# Side-chain preferences of a minibinder against a Streptomyces AAA family ATPase

A proline marks the binding site on this Streptomyces AAA family ATPase, at the point where an arginine-bearing loop runs into a helix. An 85-residue minibinder meets this region and the neighbouring surface with its second and third helices.

Target sequence: MAAAAPVAHLTYQHRTLTPATITNARSEAFGWHCSAQGCPVRMDGYGDQRASRQDAADHERRLAVALFEPGTLVVPVGPGGSGKSRFAAMFPSDWVVCLDELRERVSGDAGDQSATPDAVALQDVLIPARLARGLTTVVDSTNVEARVRRGLVDQASRHRRPVAAVVFLTDLDTCEARNAQRPPGRRVPSTVLRRQHEQTLAAMPLLADEGFTDIRTVGGDRS

Starting design: GLTPYQKLLKALRAAEALLKLILENFHDDNADFYKSMVAEYQTAVANVDPNDDKKAMELEYTVKWVLHLMIYYFGYHSAERAARQ

Modelled complex:
Amino acid sequence: MAAAAPVAHLTYQHRTLTPATITNARSEAFGWHCSAQGCPVRMDGYGDQRASRQDAADHERRLAVALFEPGTLVVPVGPGGSGKSRFAAMFPSDWVVCLDELRERVSGDAGDQSATPDAVALQDVLIPARLARGLTTVVDSTNVEARVRRGLVDQASRHRRPVAAVVFLTDLDTCEARNAQRPPGRRVPSTVLRRQHEQTLAAMPLLADEGFTDIRTVGGDRS
Amino acid sequence: GLTPYQKLLKALRAAEALLKLILENFHDDNADFYKSMVAEYQTAVANVDPNDDKKAMELEYTVKWVLHLMIYYFGYHSAERAARQ
Repeated sequence: MAAAAPVAHLTYQHRTLTPATITNARSEAFGWHCSAQGCPVRMDGYGDQRASRQDAADHERRLAVALFEPGTLVVPVGPGGSGKSRFAAMFPSDWVVCLDELRERVSGDAGDQSATPDAVALQDVLIPARLARGLTTVVDSTNVEARVRRGLVDQASRHRRPVAAVVFLTDLDTCEARNAQRPPGRRVPSTVLRRQHEQTLAAMPLLADEGFTDIRTVGGDRS
Repeated sequence: GLTPYQKLLKALRAAEALLKLILENFHDDNADFYKSMVAEYQTAVANVDPNDDKKAMELEYTVKWVLHLMIYYFGYHSAERAARQ
């Protein structure tokens, strides 16, 4: 049970079993299992897909909250399309400070880049307020610029909180394919995406010197 | 109102003006990146059919995306320089 806590390791199994209900019922059997190393948890027998998904999400949340010491500032580093949002979704929603959501809150449109200064101003209020209370905080942004990461590390340091980097090493082709699947108003221009990927790779060797004491990688090609 | 092409030109002129300010004040990899992006957009706009509304709107989206990134970069970077003095 001392195995490292997994990042994004839930596997959902949803299958229509031959219903015991062939005679007169319309129920389905849904289930899920955890593929995290060392986790034996599996559940099945749900008659409702929503119930199955809710319980799986609750389990995933319990795993996620154990990934980091309470009060940690968790800093994903990666381009658009790399899996940061899937990672962030593992955590309780009030733990996640998501720049897209803040843009939507201030402008009605998460893709409205003109709202970024206002969204960042909200982030600058939310993060230190949470750190002061010892609350684990996940900064769901690309965080690919060293100056941005330095500011985050400085904030964690001022509140004497741990700071962790989670680097998303998803290959560029995968990031591009995922970005292309986004609605047109949510796509990152391709040249910007390529730069974000380059910045992610360039960041890897610098993170320890920047002050991150917990540095983890996600390859992105493992489900 | 403005046509999609006129909106695209307005966005490009704003990006060009801001790039001039960025290059006068900063000499880092971000400034170099913005220079290359504006040059790419100048070429793309020069080749767009002014009556192709769909293409003009697609290009305007891209240009404005980068313009607002440049606006944030310039404001943040300028404030940081002032704080360090």

All structures and outcomes here are computed predictions, and none has been checked by experiment. Each variant is made from and compared with the reference, the best design up to that point.

## Helix 3 at the proline loop

The first variant carries W65Y in binder helix 3, where the tryptophan lies against target Q113, V188, P189 and V192. Predicted affinity is essentially unchanged, and the starting design remains the reference. Tyrosine reaches the same residues while binder L69 gains contact with V192, so a smaller aromatic ring appears sufficient.

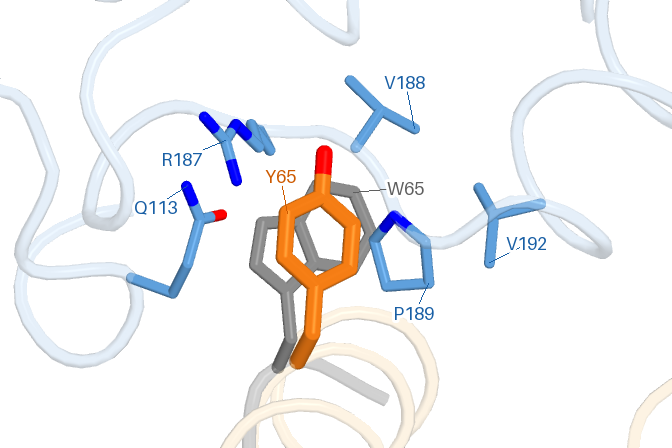
W65Y beside target Q113, V188, P189 and V192, with the old side chain gray, the new one orange and target residues blue. These views use one predicted model apiece and draw its polar contacts as dashes; a bond that most other predictions lack is treated as absent in the text.

The next pairs W65Y with Y73Q, replacing a helix 3 tyrosine that has no stable target contact. The pair is predicted to improve binding and becomes the reference. Y65 rests on target V188 and P189, Q73 meets target E145, and binder N30 and Y34 gain hydrogen bonds to E145. Since W65Y alone is neutral, Y73Q probably supplies the gain in this background, perhaps by allowing polar groups to gather around the glutamate.

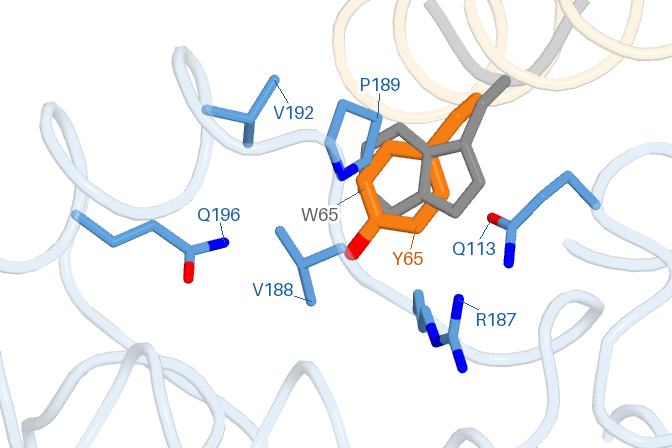
W65Y among target Q113, R187, V188, P189, V192 and Q196.

N30Q, F33V, Y65M and H68Y alter both helices. In the reference, N30 hydrogen-bonds to target E145 and Q199, F33 leans on R195, Y65 covers V188 and P189, and H68 contacts Q113 and S114. Predicted affinity is far lower, and the binder cannot be placed reliably. Losing the rings at 33 and 65 may contribute, but the four effects cannot be separated.

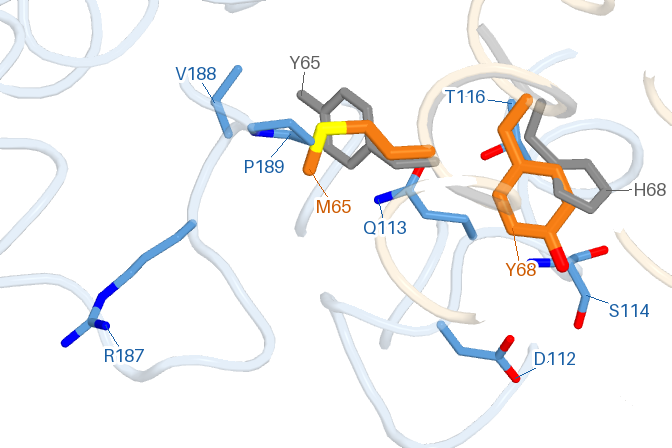
Y65M and H68Y overlaid on the earlier pose, near target Q113, S114, V188 and P189.

## Helix 2 along the target helix

M37A shortens a helix 2 methionine that lies against target T191. Predicted affinity is higher, and the mutation is carried forward. Alanine only grazes T191, but binder F33 now reaches T191 and V192, and binder Y41 hydrogen-bonds to T191. Removing bulk plausibly lets these neighbours settle closer, although some contacts elsewhere lapse.

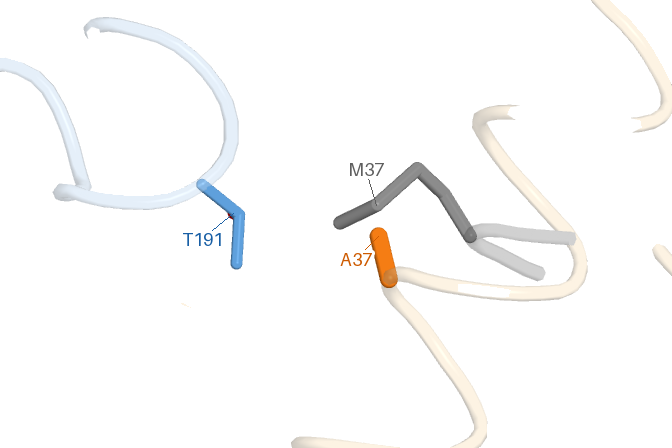
M37A next to target T191.

Further along helix 2, E40S replaces a glutamate that forms a salt bridge with target R194. The change is predicted to impair binding severely, leaving no trustworthy model of the complex. Serine is short and uncharged, which suggests that the lost charge pair helps to locate this helix.

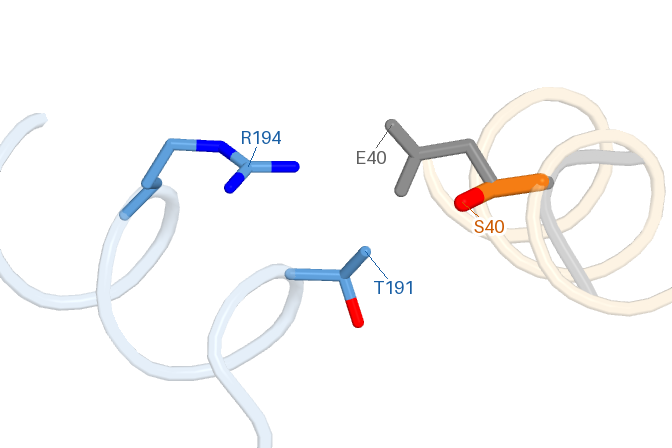
E40S overlaid on the earlier pose, with target T191 and R194.

N30E puts an acid in place of the asparagine that now hydrogen-bonds to target R195. Predicted affinity is lower. E30 forms a salt bridge with target R147, as does binder D28, while F33 loses T191 and V192. The new charge pairs may draw helix 2 away from more useful packing.

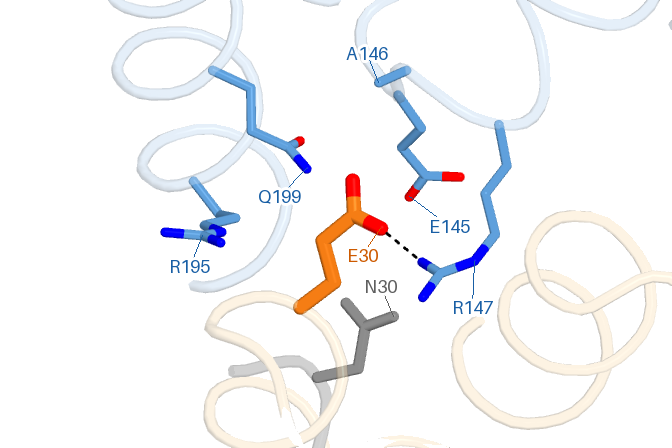
N30E amid target E145, R147, R195 and Q199.

F33E and H68S together replace the phenylalanine on target T191, V192 and R195 and the histidine on Q113 and S114. Predicted affinity falls steeply, and no dependable pose emerges. A carboxylate probably suits the nonpolar surface under F33 poorly, though H68S may share responsibility.

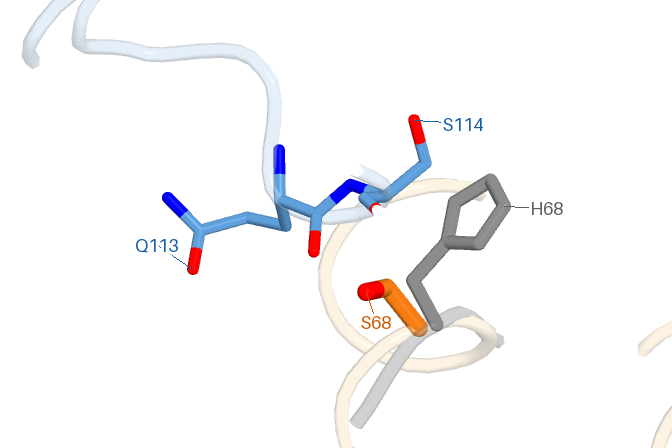
H68S overlaid on the earlier pose, beside target Q113 and S114.

Another variant combines D29P, N30Q, Y41L and Q73Y. Beforehand, D29 skims target R195, while N30, Y41 and Q73 hydrogen-bond to R195, T191 and E145, respectively. The combination is predicted to impair binding. P29 remains marginal and Q30 bonds to R195 and Q199, but L41 and Y73 find no lasting partner. The hydrogen bonds lost may outweigh the one gained.

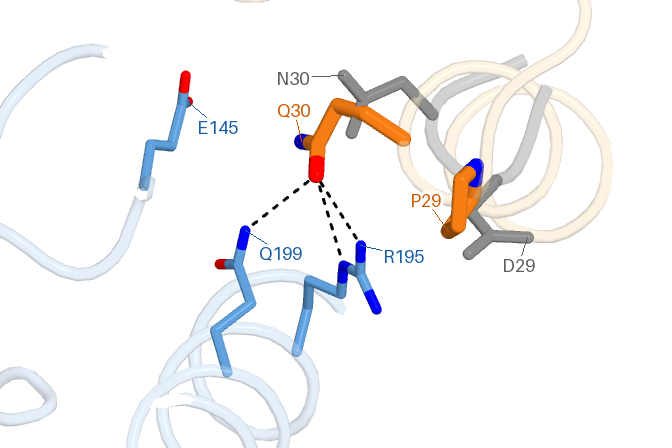
N30Q and D29P near target E145, R195 and Q199.

F33N changes only the ring that spans target T191, V192 and R195. Predicted affinity is much lower, and the binder's position becomes uncertain. A small amide presumably cannot replace a broad hydrophobic face against the threonine methyl group, the valine and the aliphatic stem of the arginine.

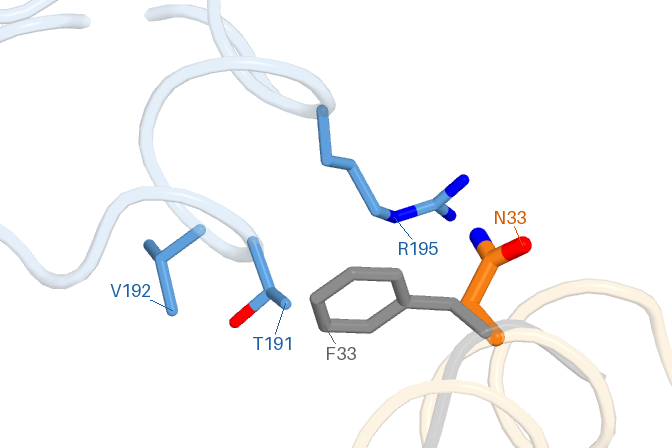
F33N overlaid on the earlier pose, facing target T191, V192 and R195.

## Packing across both helices

F33L and Y72I substitute aliphatic side chains for that same phenylalanine and for a helix 3 tyrosine resting on target P117. This pair is predicted to impair binding greatly. L33 keeps T191 and R195 but loses V192, I72 shifts to T116, and binder Y41 no longer packs against T191. Hydrophobicity alone seems insufficient at one or both positions, where the reach of a ring may matter.

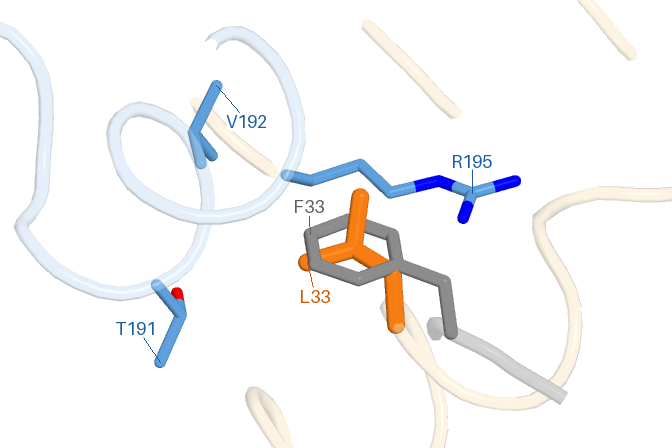
F33L with target T191, V192 and R195.

T62N exchanges the helix 3 threonine touching target P189 for another small polar residue. Predicted affinity holds level, so the reference stands. N62 keeps the proline contact, which may explain the tolerance, and binder Q73 gains a hydrogen bond to target R147.

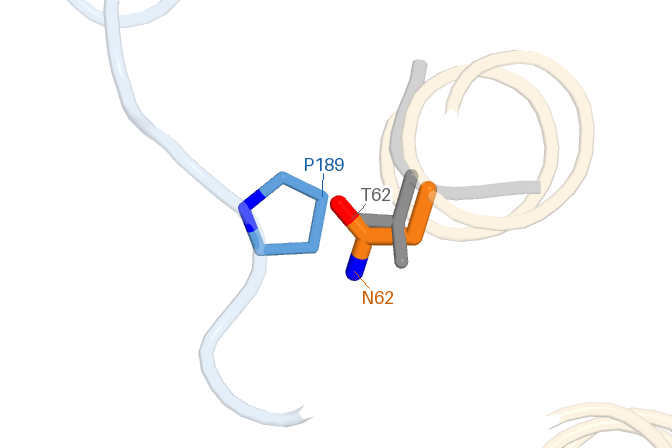
T62N beside target P189.

N30D and Y65W change the asparagine bonded to target R195 and the tyrosine now covering Q113, V188, P189 and V192. The result is lower predicted affinity. D30 forms a salt bridge with R195, but W65 misses V188 and binder L69 loses V192. Either mutation could be responsible, although, as with N30E, a new salt bridge does not guarantee a gain.

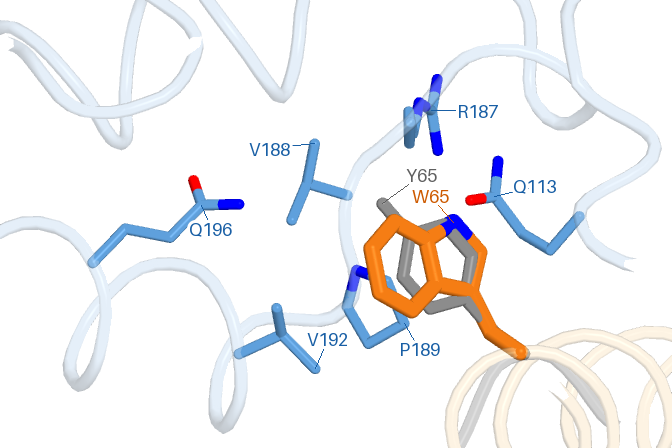
Y65W among target Q113, V188, P189 and V192.

F33N, at the ring on target T191, V192 and R195, is next combined with Y61Q. Y61, in helix 3, hydrogen-bonds to the loop backbone at target G185 and R187. Predicted affinity is far lower, with no reliable placement. F33N does as much alone, so the variant says little about Y61.

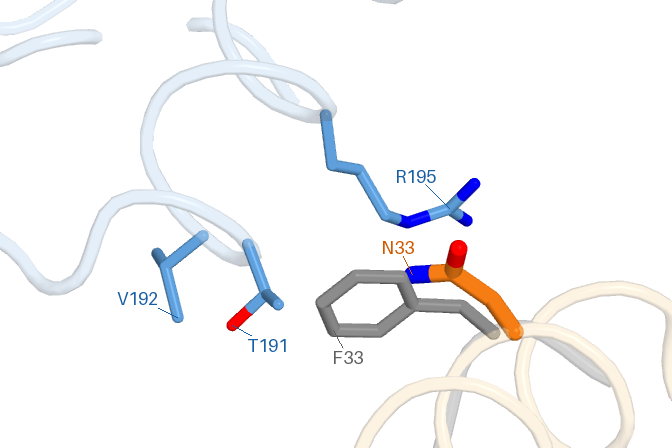
F33N superimposed on the earlier pose, with target T191, V192 and R195.

F33E, E40Q, Y61V and V66D replace that ring, the salt bridge partner of target R194, the loop-binding tyrosine and a valine that brushes target V192. Together they are predicted to impair binding heavily. The binder adopts a different pose, with V61 against target R62, L63 and A66 and the other new residues lacking stable contacts. Removing several anchors at once probably undoes the original arrangement.

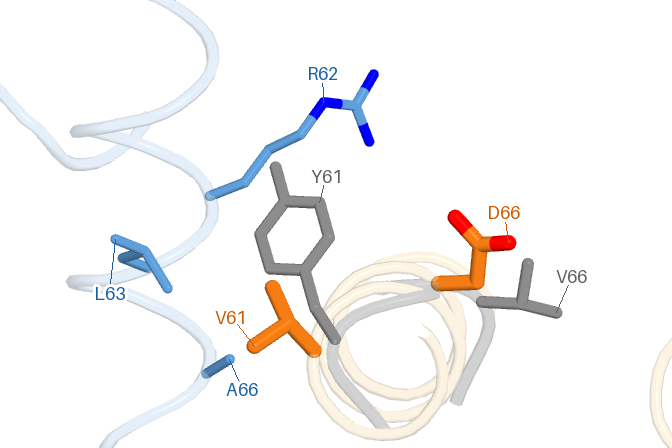
Y61V and V66D with the old binder overlaid on the new pose, near target R62, L63 and A66.

## Along the face of helix 3

I71R replaces an isoleucine that makes no consistent contact with the target. Predicted affinity is higher, and this variant becomes the reference. R71 has no steady partner either, and the only addition is binder E40 touching target T191. The contacts do not readily explain the gain.

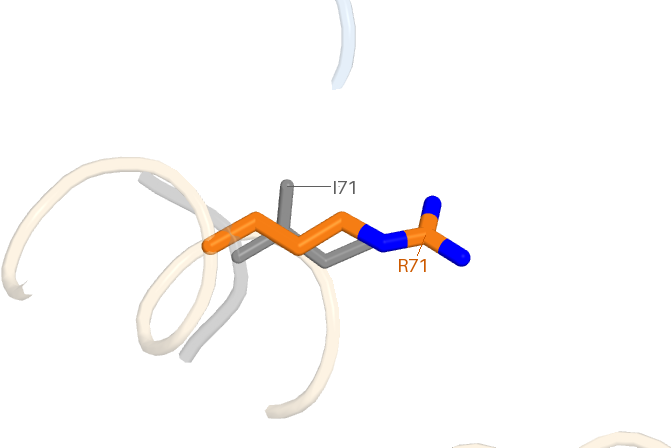
I71R, with no target residue close enough to be drawn.

H68D places an acid where histidine lies against target Q113 and S114. It is predicted to impair binding. D68 retains both contacts and hydrogen-bonds to the S114 backbone, but sits close to the like charge of target D112. Repulsion may contribute in this background, as may the loss of packing on T191 and of the bond from binder Q73 to E145.

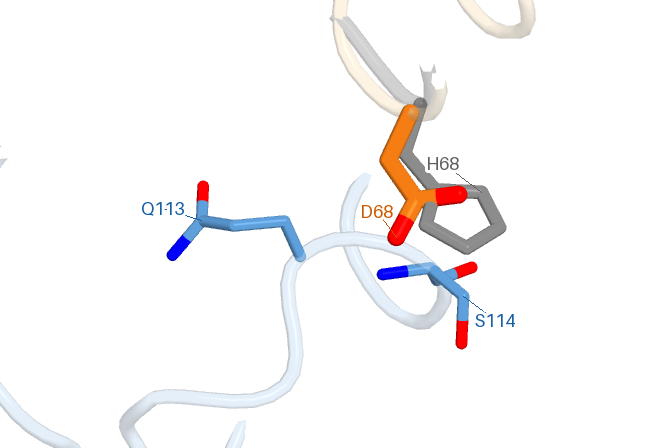
H68D beside target Q113 and S114.

T62N, at the threonine on target P189, is now made with R71 present. This time predicted affinity is lower. N62 still touches the proline, but binder Q73 trades its hydrogen bond from target E145 to R147, and binder H77 leaves P117. Given the earlier neutral result, the cost seems to depend on context more than on local fit.

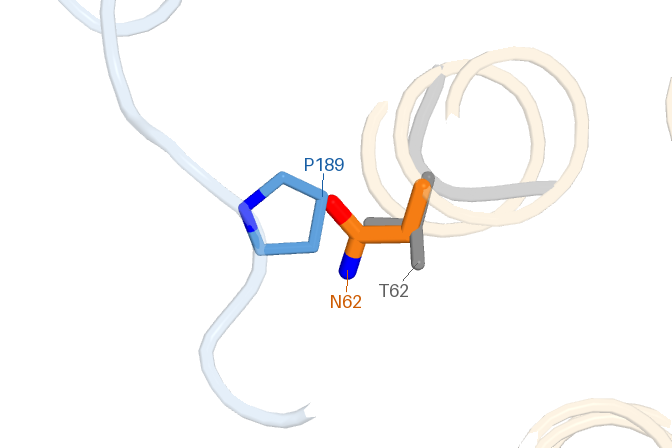
T62N against target P189.

T62N and H68D are then joined by Q73Y and H77K. In the reference, T62 touches target P189, H68 meets Q113 and S114, Q73 bonds to E145, and H77 rests on P117. The set is predicted to improve binding and is kept. N62 and D68 make the contacts they make singly, with D112 still close, while Y73 and K77 have no stable partners. Binder Y76 now hydrogen-bonds to target E145 and lies against R147. Both single mutations cost the bond to E145, so its recovery through Y76 may help, but no individual mutation can be credited.

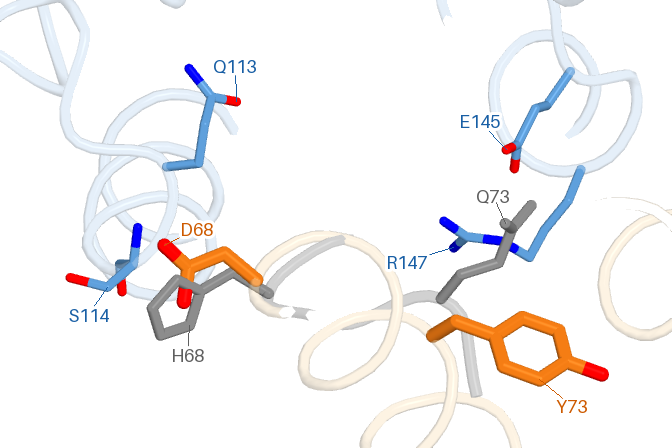
H68D and Q73Y with target Q113, S114, E145 and R147.

## The whole interface

This last variant is the best overall, with a confidently modelled interface and far higher predicted affinity than the starting design. It carries M37A, T62N, W65Y, H68D, I71R and H77K, position 73 having returned to tyrosine.

Final design: GLTPYQKLLKALRAAEALLKLILENFHDDNADFYKSAVAEYQTAVANVDPNDDKKAMELEYNVKYVLDLMRYYFGYKSAERAARQ

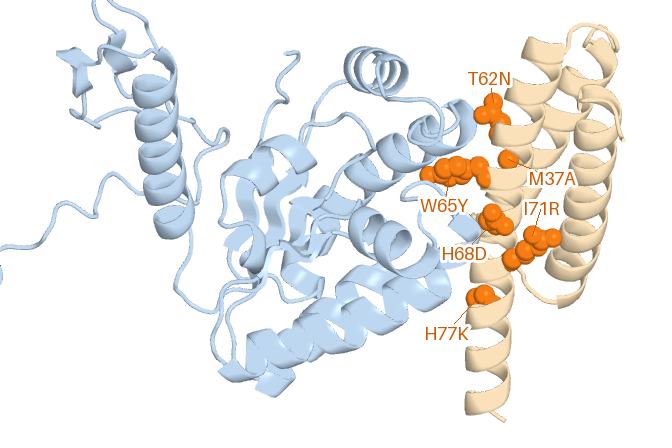
The final complex, with the target pale blue, the binder pale orange and side chains that differ from the start as orange spheres.

On helix 2, the predictions most clearly favor phenylalanine at 33, across target T191, V192 and R195, and glutamate at 40, opposite R194. They also favor a small residue at 37, with N30 and Y41 available to hydrogen-bond to target R195 and T191. On helix 3, the favored design has an aromatic ring at 65 and a small polar residue at 62 against target P189, Y61 on the loop backbone, Y72 on P117, and a hydrogen-bond donor for target E145, here Y76. Support for Y41, Y61, Y72 and Y76 is less direct, since none is mutated alone.

The predictions disfavor small or polar residues at 33, removal of the charge at 40, and acids at 30. Aspartate at 68 and asparagine at 62 belong to an improved design only alongside Y73 and K77, so the predictions favor adopting those four as a set.